Side-chain changes in a nanobody against a Prevotellaceae pyrophosphokinase

The starting design is a 114-residue nanobody modelled with all three CDR loops against a largely helical surface of its target, 2-amino-4-hydroxy-6-hydroxymethyldihydropteridine pyrophosphokinase from Prevotellaceae. All structures and binding effects here are computed, not measured.

Target: MSKKRQLILALGTNHHRQENMRLAQAHLHDLLRDIEFSSSALTAAIGEFPGTYLNCVGRATTSLMLCELQTKFKAIEASCGDSREKREAGCIEMDIDILKYGEERLHEADWDRAYIQRLLIELYSR

Starting design: QVQLVETGGGLVQPGGSLRLSCTASGFTSSSNIMTWYRQAPGKQRELVAVISSSGGITNYTDSVRGRFTISRDNTKNMVYLQMNSLKPEDTAVYYCNVLWSDSWGQGTQVTVSS

In silico complex, binder last:
């Protein structure tokens, strides 16, 4: 019953950026053995939260269900120090978004962002 | 279901030009990064060119940079590869695809020989 599905992720952080990116990537590698990440790139804040973000994208395959992935990703965010209180103060220790799960695209607005497309092109051009 | 149809291949002499076309349909989402890949006999499929959904970001493998140009017309759902200064090493079946897809069309044969 384990069907492998394509997974595309976006990672972003505006606080303890280098450390949290490294920690999040390490945790994701333990969860998703075949995960590959783009380089990390800095962007200006978009939307409500100020500051400069460090971002990367990742690709993997998975047999986990979407809800299981979401639960595990929330745990990884928390292990980087993410909390509701910090987010309300504009501090994003780590944010892990699923952009694609199998044939389903999520976060459609993010797919149009130039930095997302640049990082995906880099990742898939290797 | 996404459908990809490549056309424009053929036989051409070294130094010649060809323009490949890709018709892409069946997308359920709006932003699609498109690619051209090629596969020579006995070799692995290799990336040739890539273009962002708006057309504003492109990249090329080193062996074709300056000779090939990827472009797109989103009003027609078309992607193109203009291939100039063709060399025998460019001989391959050329495929277009969405960047993240493992599903391939039949491709179009390009043969460069004297």
């Amino acid at each position: 019953m384990s069907k492998k599905r394509q997974l595309i992720l976006a990672l972003g952080t505006n606080h303890h950026r280098q450390e949290n990116m490294r920690l999040a990537q390490a945790h994701l590698h333990d969860l998703l053995r075949d995960i590959e990440f783009s380089s990390s790139a800095l962007t200006a804040a978009i939307g409500e939260f100020p500051g400069t973000y460090l971002n990367c994208v990742g690709r993997a395959t998975t047999s986990l269900m979407l809800c299981e992935l979401q639960t595990k990703f929330k745990a990884i965010e928390a292990s980087c120090g993410d909390s509701r209180e910090k987010r309300e103060a504009g501090c994003i220790e780590m944010d892990i978004d699923i952009l694609k799960y199998g044939e389903e695209r999520l976060h459609e607005a993010d797919w149009d962002r130039a930095y997302i497309q640049r990082l995906l092109i880099e990742l898939y051009s290797r | 279901q996404v459908q990809l149809v490549e056309t424009g291949g053929g036989l051409v002499q070294p130094g010649g030009s060809l323009r490949l076309s890709c018709t892409a349909s069946g997308f359920t989402s709006s932003s699609n990064i498109m690619t051209w890949y090629r596969q020579a006999p006995g070799k692995q499929r290799e990336l040739v060119a890539v273009i962002s959904s708006s057309g504003g970001i492109t990249n090329y493998t080193d062996s074709v940079r300056g000779r090939f140009t990827i472009s797109r017309d989103n009003t027609k759902n078309m992607v193109y590869l203009q291939m100039n200064s063709l060399k025998p090493e460019d001989t391959a079946v050329y495929y277009c695809n969405v960047l993240w897809s493992d599903s391939w069309g039949q491709g179009t044969q390009v043969t460069v020989s004297s």

Numbering is sequential along each chain and follows no antibody scheme. Binder Ile33, Val50, Ile57 and Leu99 cover a hydrophobic patch formed by target Leu120, Ile121 and Tyr124, and binder Trp100 lies alongside. Nearby, binder Ser31 and Ser53 hydrogen-bond to target Asp112 and Gln117, respectively. Each round changes the binder and compares it with the baseline, the best design so far.

Problem 1. What do Ser53Thr and Ile57Trp, both in CDR2, do together?

Solution. The pair scores far below the baseline. Ser53 hydrogen-bonds to target Gln117, and Ile57 rests on target Arg118 and Ile121. Added bulk may disturb either fit, but the variant cannot be placed reliably, so its contacts are unknown.

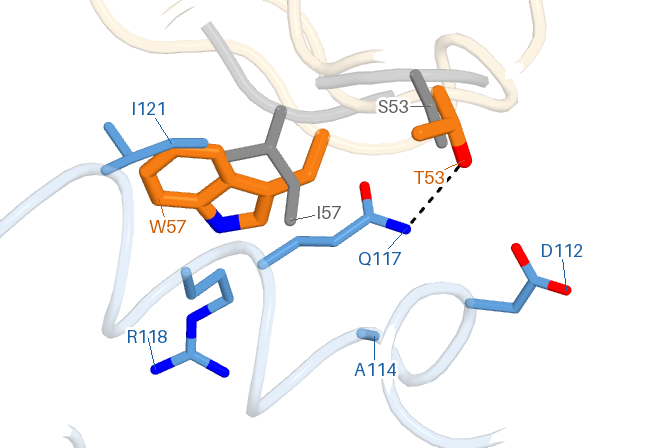
Ser53Thr and Ile57Trp near target Gln117, Arg118 and Ile121, with old side chains gray, new ones orange and target residues blue. Only one of the repeated predictions is pictured each time, with dashes for its possible hydrogen bonds; the text goes by what most predictions agree on, which may be fewer bonds.

Problem 2. How does Val50Trp in CDR2 fare?

Solution. It is predicted to be strongly deleterious. Val50 sits against target Ile121, and with tryptophan no trustworthy complex emerges. An indole ring probably needs more room than this spot offers.

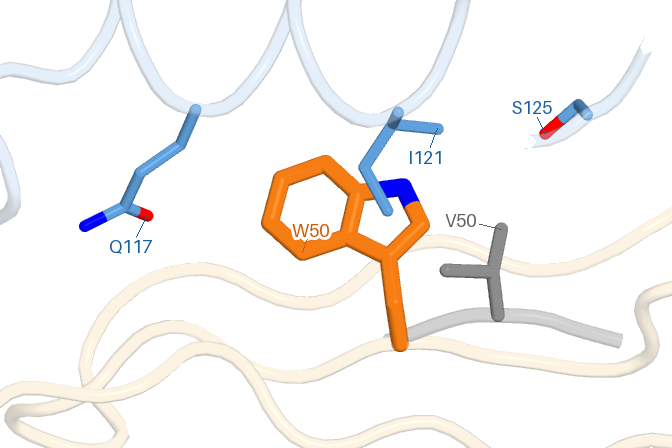
Val50Trp beside target Gln117, Ile121 and Ser125.

Problem 3. What is the effect of Trp100Leu in CDR3?

Solution. The change is predicted to be beneficial and joins the baseline. Tryptophan lies against target Lys100, Trp111 and Tyr124, with a backbone hydrogen bond to target Gln6. Leucine gives up Gln6 and Trp111, keeps the other two and reaches target Ile8. Binder Ser31 also gains hydrogen bonds to target Gln117 and the Trp111 backbone, suggesting that the smaller hydrophobic side chain lets the loops settle more comfortably.

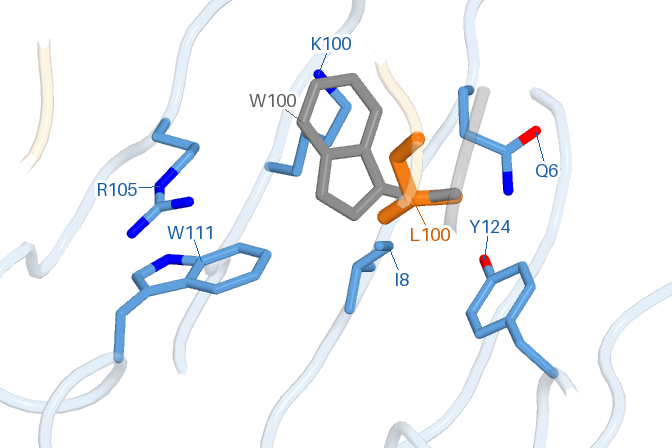
Trp100Leu among target Ile8, Lys100, Trp111 and Tyr124.

Problem 4. Where does Ser29Arg in CDR1 leave the design?

Solution. It scores about level with the baseline and is not kept. Ser29 touches target Arg105 and hydrogen-bonds to target Glu108. Arginine forms a salt bridge with Glu108 but brings its positive charge close to Arg105, so attraction and repulsion may cancel.

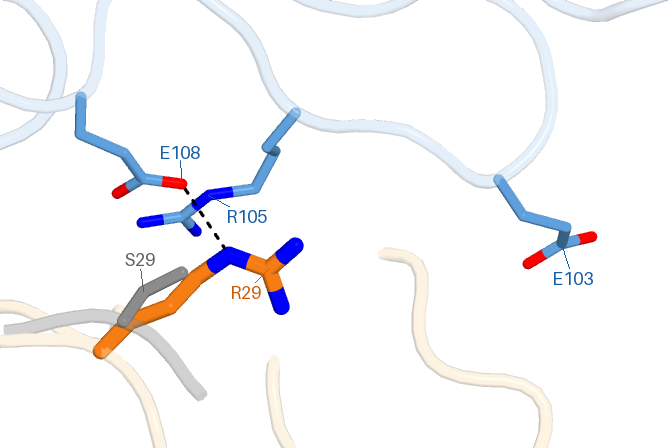
Ser29Arg near target Arg105 and Glu108.

Problem 5. What follows from Asn32Val in CDR1 with Asn59Thr in CDR2?

Solution. The pair scores below the baseline. Asn32 only grazes target Arg105, and valine finds no lasting partner. Position 59 shifts from target Ser125 to Ile121, while binder Ser31 loses the two hydrogen bonds gained in round 3. That loss may contribute, though either change could be responsible.

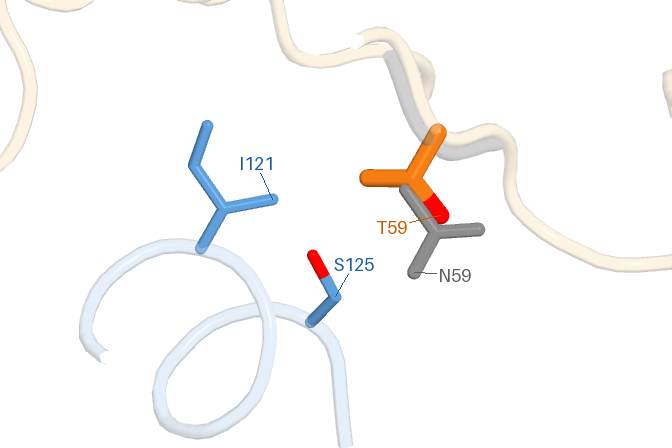
Asn59Thr beside target Ile121 and Ser125.

Problem 6. How do Asn32Tyr in CDR1 and Leu100Ala in CDR3 compare with the baseline?

Solution. They score above it, and both carry forward. Tyr32 lies against target Arg105, which asparagine only brushes, and an aromatic ring generally suits arginine's flat charged group. Ala100 lets go of target Ile8 but retains target Lys100 and Tyr124. Binder Asn59 gains a hydrogen bond to target Ser125. Binder Ser31 loses the same two bonds as in round 5, so they appear dispensable. The benefit cannot be assigned to either change alone.

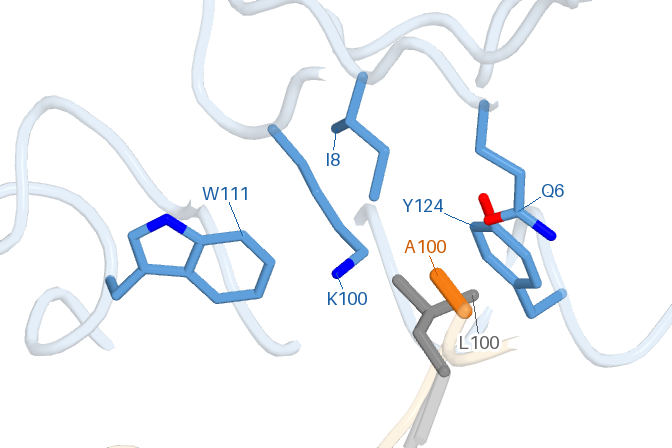
Leu100Ala among target Ile8, Lys100 and Tyr124.

Problem 7. What happens with Ser31Arg in CDR1 and Gly56Asp in CDR2?

Solution. The combination is predicted to be neutral, so the baseline stands. Ser31 touches target Trp111 and hydrogen-bonds to target Asp112. Arginine instead makes salt bridges with target Glu108 and Asp112, but its charge approaches target Arg105, perhaps offsetting the gain. Position 56 makes no steady contact as either residue.

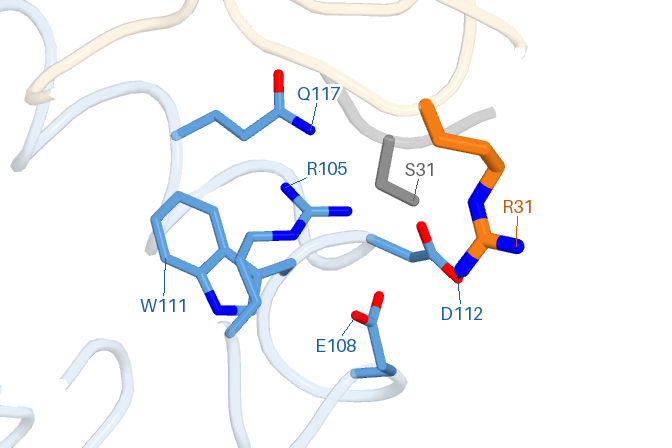
Ser31Arg near target Arg105, Glu108 and Asp112.

Problem 8. How does the design respond to Tyr32Gln in CDR1 and Ala100His in CDR3?

Solution. It scores far below the baseline. Gln32 replaces ring packing with a hydrogen bond to target Arg105. His100 reaches target Ile8 and hydrogen-bonds to target Tyr124, while binder Ser31 slips off target Trp111. The new bonds may not repay the lost packing or the cost of burying polar groups.

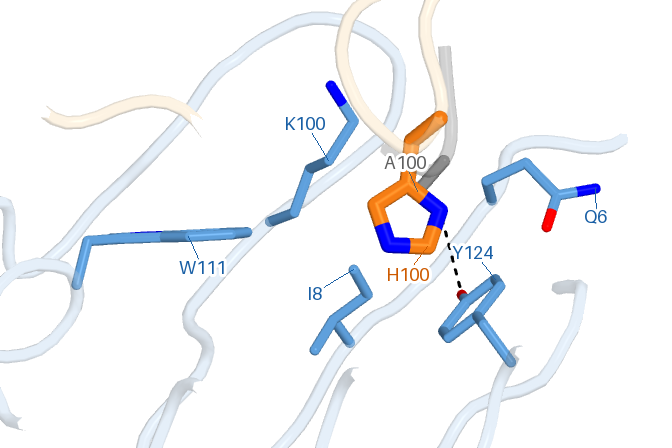
Ala100His among target Ile8, Lys100 and Tyr124.

Problem 9. What comes of Ser31Asp in CDR1 with Ile57Leu in CDR2?

Solution. The pair is predicted to be neutral and is set aside. Leu57 covers target Arg118 and Ile121 as isoleucine does. Asp31 keeps the backbone hydrogen bond to target Arg105 but loses target Trp111 and Asp112, plausibly because the two aspartates repel. Elsewhere, binder Ala100 gains target Ile8 and binder Ile33 loses target Ile121.

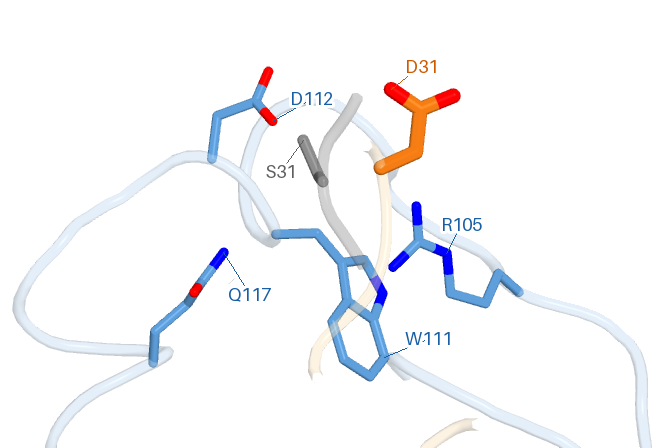
Ser31Asp near target Arg105, Trp111 and Asp112.

Problem 10. What does Ser52His in CDR2 do alone?

Solution. It is predicted to be strongly deleterious. Serine only skims target Gln117 and Ile121, whereas histidine presses on both. Binder Leu99 gains target Ile121, but binder Ser31, Ile33 and Ile57 lose target Trp111, Leu120 and Arg118, respectively. The ring seems to act as a wedge, adding local contact at the expense of the wider fit.

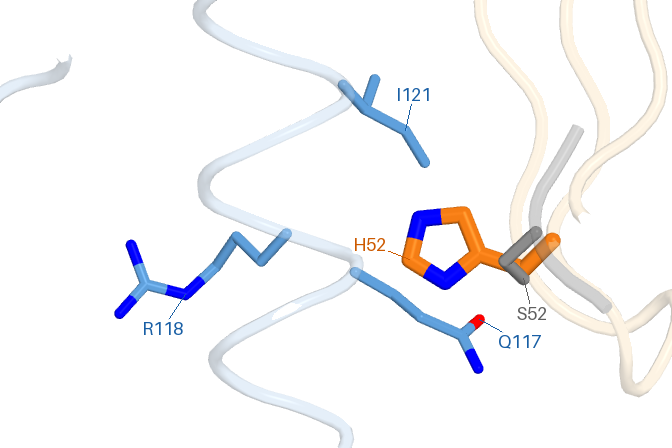
Ser52His beside target Gln117, Arg118 and Ile121.

Problem 11. How does Tyr32Lys in CDR1 score?

Solution. About level with the baseline, so tyrosine stays. Lysine trades packing against target Arg105 for a salt bridge with target Glu108, while its charge sits near Arg105. Binder Ser31 also loses its hydrogen bonds to target Arg105 and Asp112 and its contact with target Trp111. As in round 4, the salt bridge seems to come at a matching cost.

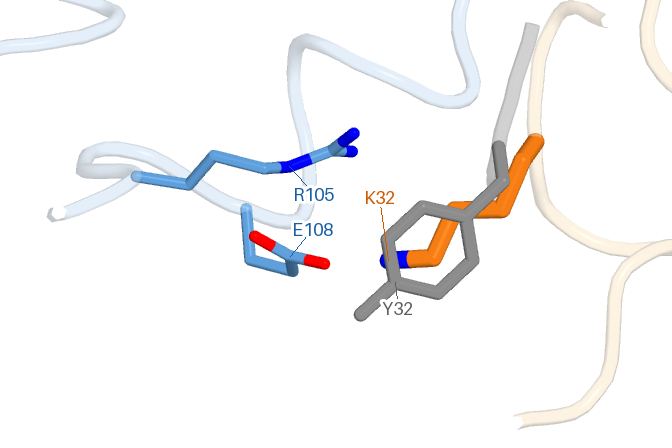
Tyr32Lys near target Arg105 and Glu108.

Problem 12. What is predicted for Ile57Tyr in CDR2 with Ser101Lys in CDR3?

Solution. This variant scores far below the baseline. Tyr57 still meets target Arg118 and Ile121. Ser101 lightly touches target Glu103, yet lysine forms no lasting contact despite its complementary charge. Binder Ser31 loses target Trp111 and Asp112, which hints that one or both changes shift the nanobody.

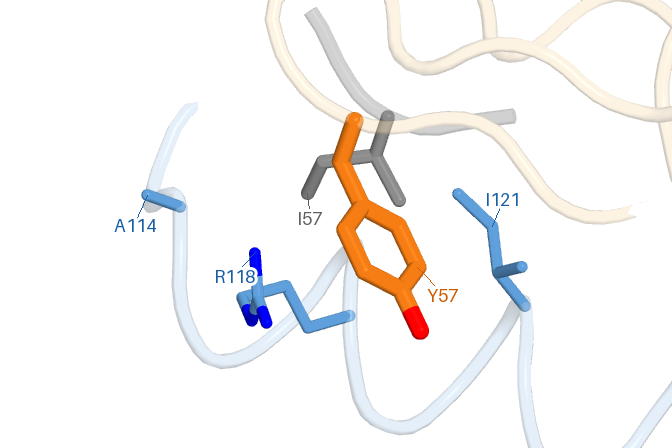
Ile57Tyr beside target Ala114, Arg118 and Ile121.

Problem 13. Where do Ser52Trp in CDR2 and Ser103Arg in CDR3 lead?

Solution. Together they are predicted to be strongly deleterious, with no dependable model of the complex. Binder Ser103 has no steady partner, while Ser52 sits just within reach of target Gln117 and Ile121. Crowding at position 52 would agree with round 10, although the arginine may also matter.

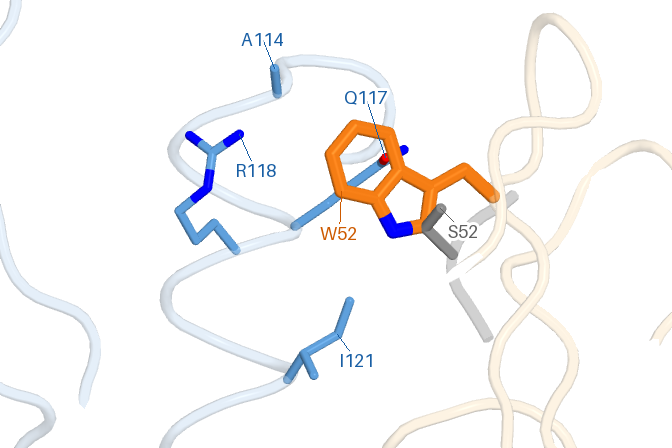
Ser52Trp near target Gln117, Arg118 and Ile121.

Problem 14. What about Leu99Trp and Ser103Tyr, both in CDR3?

Solution. The design scores far below the baseline, and its position on the target is uncertain. Leu99 nestles against target Leu120 and Tyr124, where tryptophan may be too large. Binder Ser103 has no steady contact to lose, but tyrosine there could alter the loop.

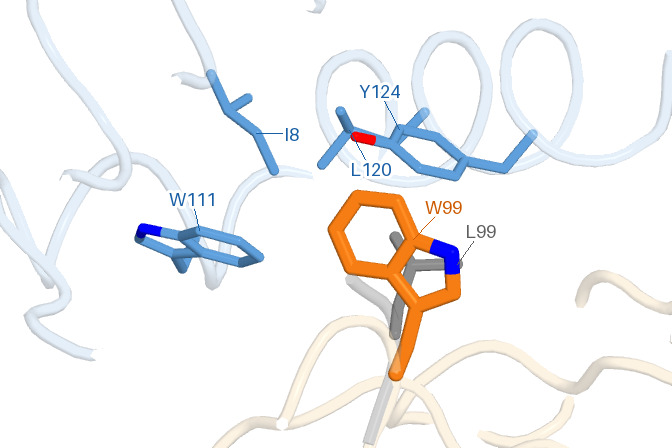
Leu99Trp among target Trp111, Leu120 and Tyr124.

Problem 15. How do Ser31Arg in CDR1 and Ser53Asn in CDR2 fare?

Solution. They are predicted to be beneficial, and both enter the baseline. Arg31 keeps the backbone hydrogen bond to target Arg105 and replaces serine's hydrogen bond to target Asp112 with a salt bridge, without the close like charges of round 7. Position 31 no longer touches target Trp111, but Asn53 hydrogen-bonds to that residue's backbone, helped perhaps by its longer reach. Asn53 also retains the backbone bond to target Gln117, with packing in place of serine's second bond. Since Ser31Arg is neutral alongside Gly56Asp, its partner seems to matter, but neither change is tested alone.

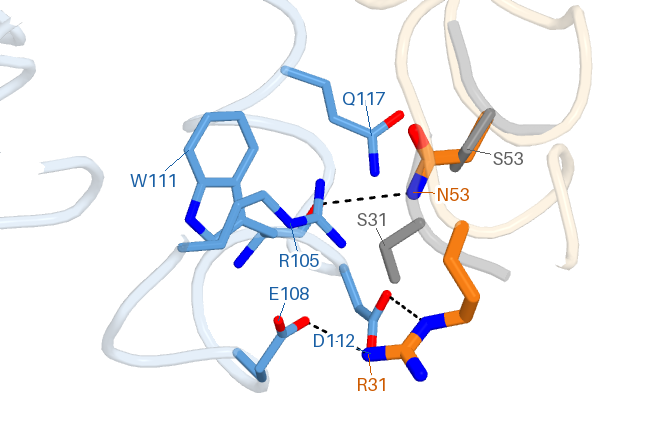
Ser31Arg and Ser53Asn near target Arg105, Trp111, Asp112 and Gln117.

Problem 16. What results from Ser52Asp in CDR2 and Ser101Pro in CDR3?

Solution. The pair scores far below the baseline and yields no reliable arrangement. Ser52 now rests on target Gln117, and Ser101 brushes target Glu103. Aspartate may force a charge into a tight space, while proline may distort the CDR3 backbone.

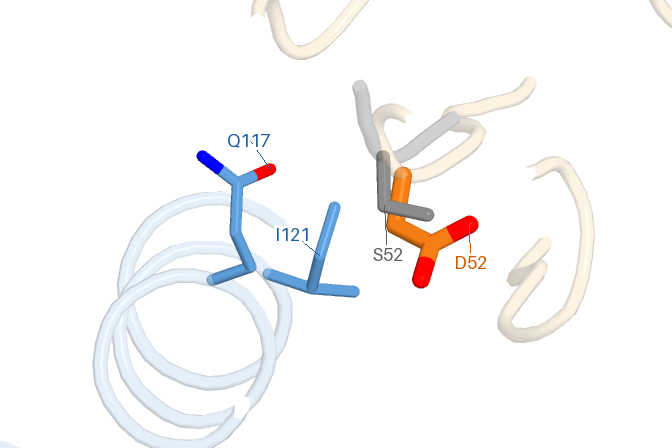
Ser52Asp beside target Gln117 and Ile121.

Problem 17. What effect do Asn53Glu in CDR2 and Ala100Phe in CDR3 have?

Solution. They are predicted to be strongly deleterious, and the new contacts cannot be established. Glutamate cannot normally donate a hydrogen bond, so it may lose Asn53's link to the target Trp111 backbone. Phenylalanine restores aromatic bulk where Ala100 meets target Lys100 and Tyr124, which round 3 suggests is unwelcome.

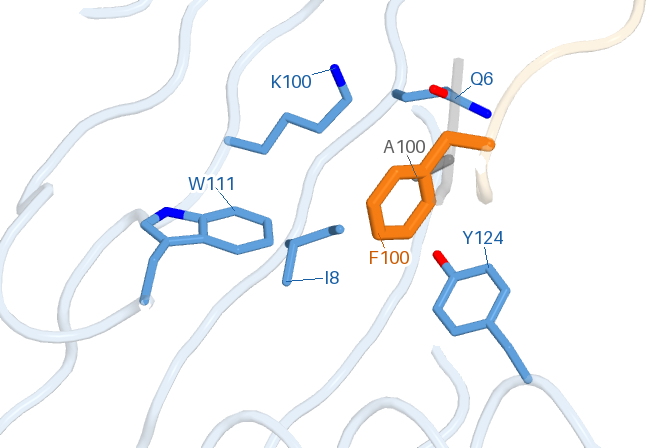
Ala100Phe among target Ile8, Lys100, Trp111 and Tyr124.

Problem 18. How do Ile57Asn in CDR2 and Ser101Tyr in CDR3 score?

Solution. Far below the baseline, with no convincing placement on the target. Polar asparagine is probably a poor substitute for isoleucine against target Arg118 and Ile121. Tyrosine also adds bulk where serine just reaches target Glu103, and the two effects cannot be separated.

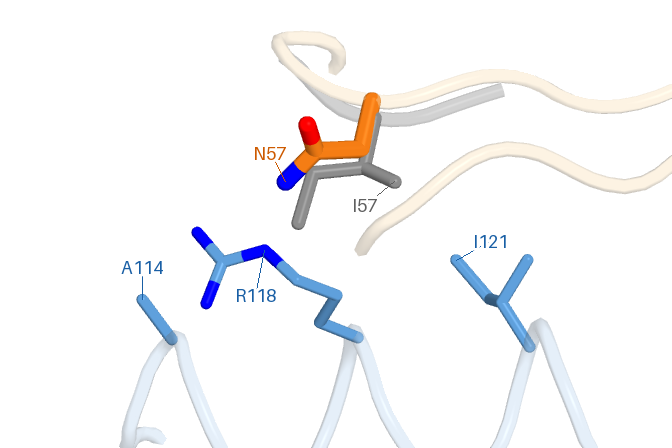
Ile57Asn near target Ala114, Arg118 and Ile121, with the variant laid onto the earlier design's pose.

Problem 19. What happens with Arg31Ile in CDR1 and Asp102Glu in CDR3?

Solution. The pair is predicted to be deleterious and is not kept. Ile31 loses both the salt bridge to target Asp112 and the backbone bond to target Arg105. Glu102, like aspartate, makes a backbone hydrogen bond to target Glu103 while sitting near its negative charge. Binder Asn53 gains hydrogen bonds to target Asp112 and Gln117, and the binder Ala100 backbone gains one to target Gln6, but binder Asn59 stops packing against target Ser125. The losses at position 31 are a plausible, unproven cause.

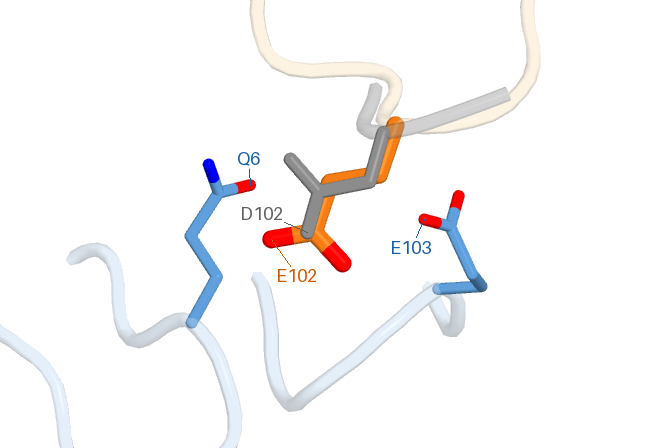
Asp102Glu beside target Gln6 and Glu103.

The best design overall comes from round 15. It carries Ser31Arg, Asn32Tyr, Ser53Asn and Trp100Ala, scores far above the start and has a confidently predicted interface.

Final design: QVQLVETGGGLVQPGGSLRLSCTASGFTSSRYIMTWYRQAPGKQRELVAVISNSGGITNYTDSVRGRFTISRDNTKNMVYLQMNSLKPEDTAVYYCNVLASDSWGQGTQVTVSS

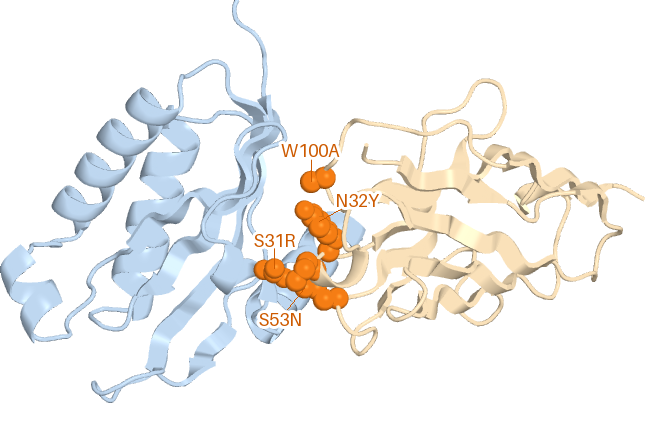
The final complex, with the target pale blue, the binder pale orange and the side chains that differ from the start as orange spheres.

Against this target, the predictions favor a core of moderately sized aliphatic side chains. Binder Ile33, Val50, Ile57 and Leu99 cover target Leu120, Ile121 and Tyr124, with binder Leu47 and Asn59 meeting target Ser125 at the edge. Leucine appears tolerable at binder position 57. Binder position 52 does best as a small serine, and position 100 as a compact nonpolar residue, leucine or, alongside Tyr32, alanine.

Around that core, the predictions favor specific partners: binder Arg31 paired with target Asp112, binder Tyr32 against target Arg105, and binder Asn53 linking target Gln117 and the Trp111 backbone. They disfavor bulky rings at binder positions 50 and 52 and probably at 100, and, on the weaker evidence of paired changes, at 57 and 99. Positive charges that reach target Glu108 bring no predicted gain when they also approach target Arg105.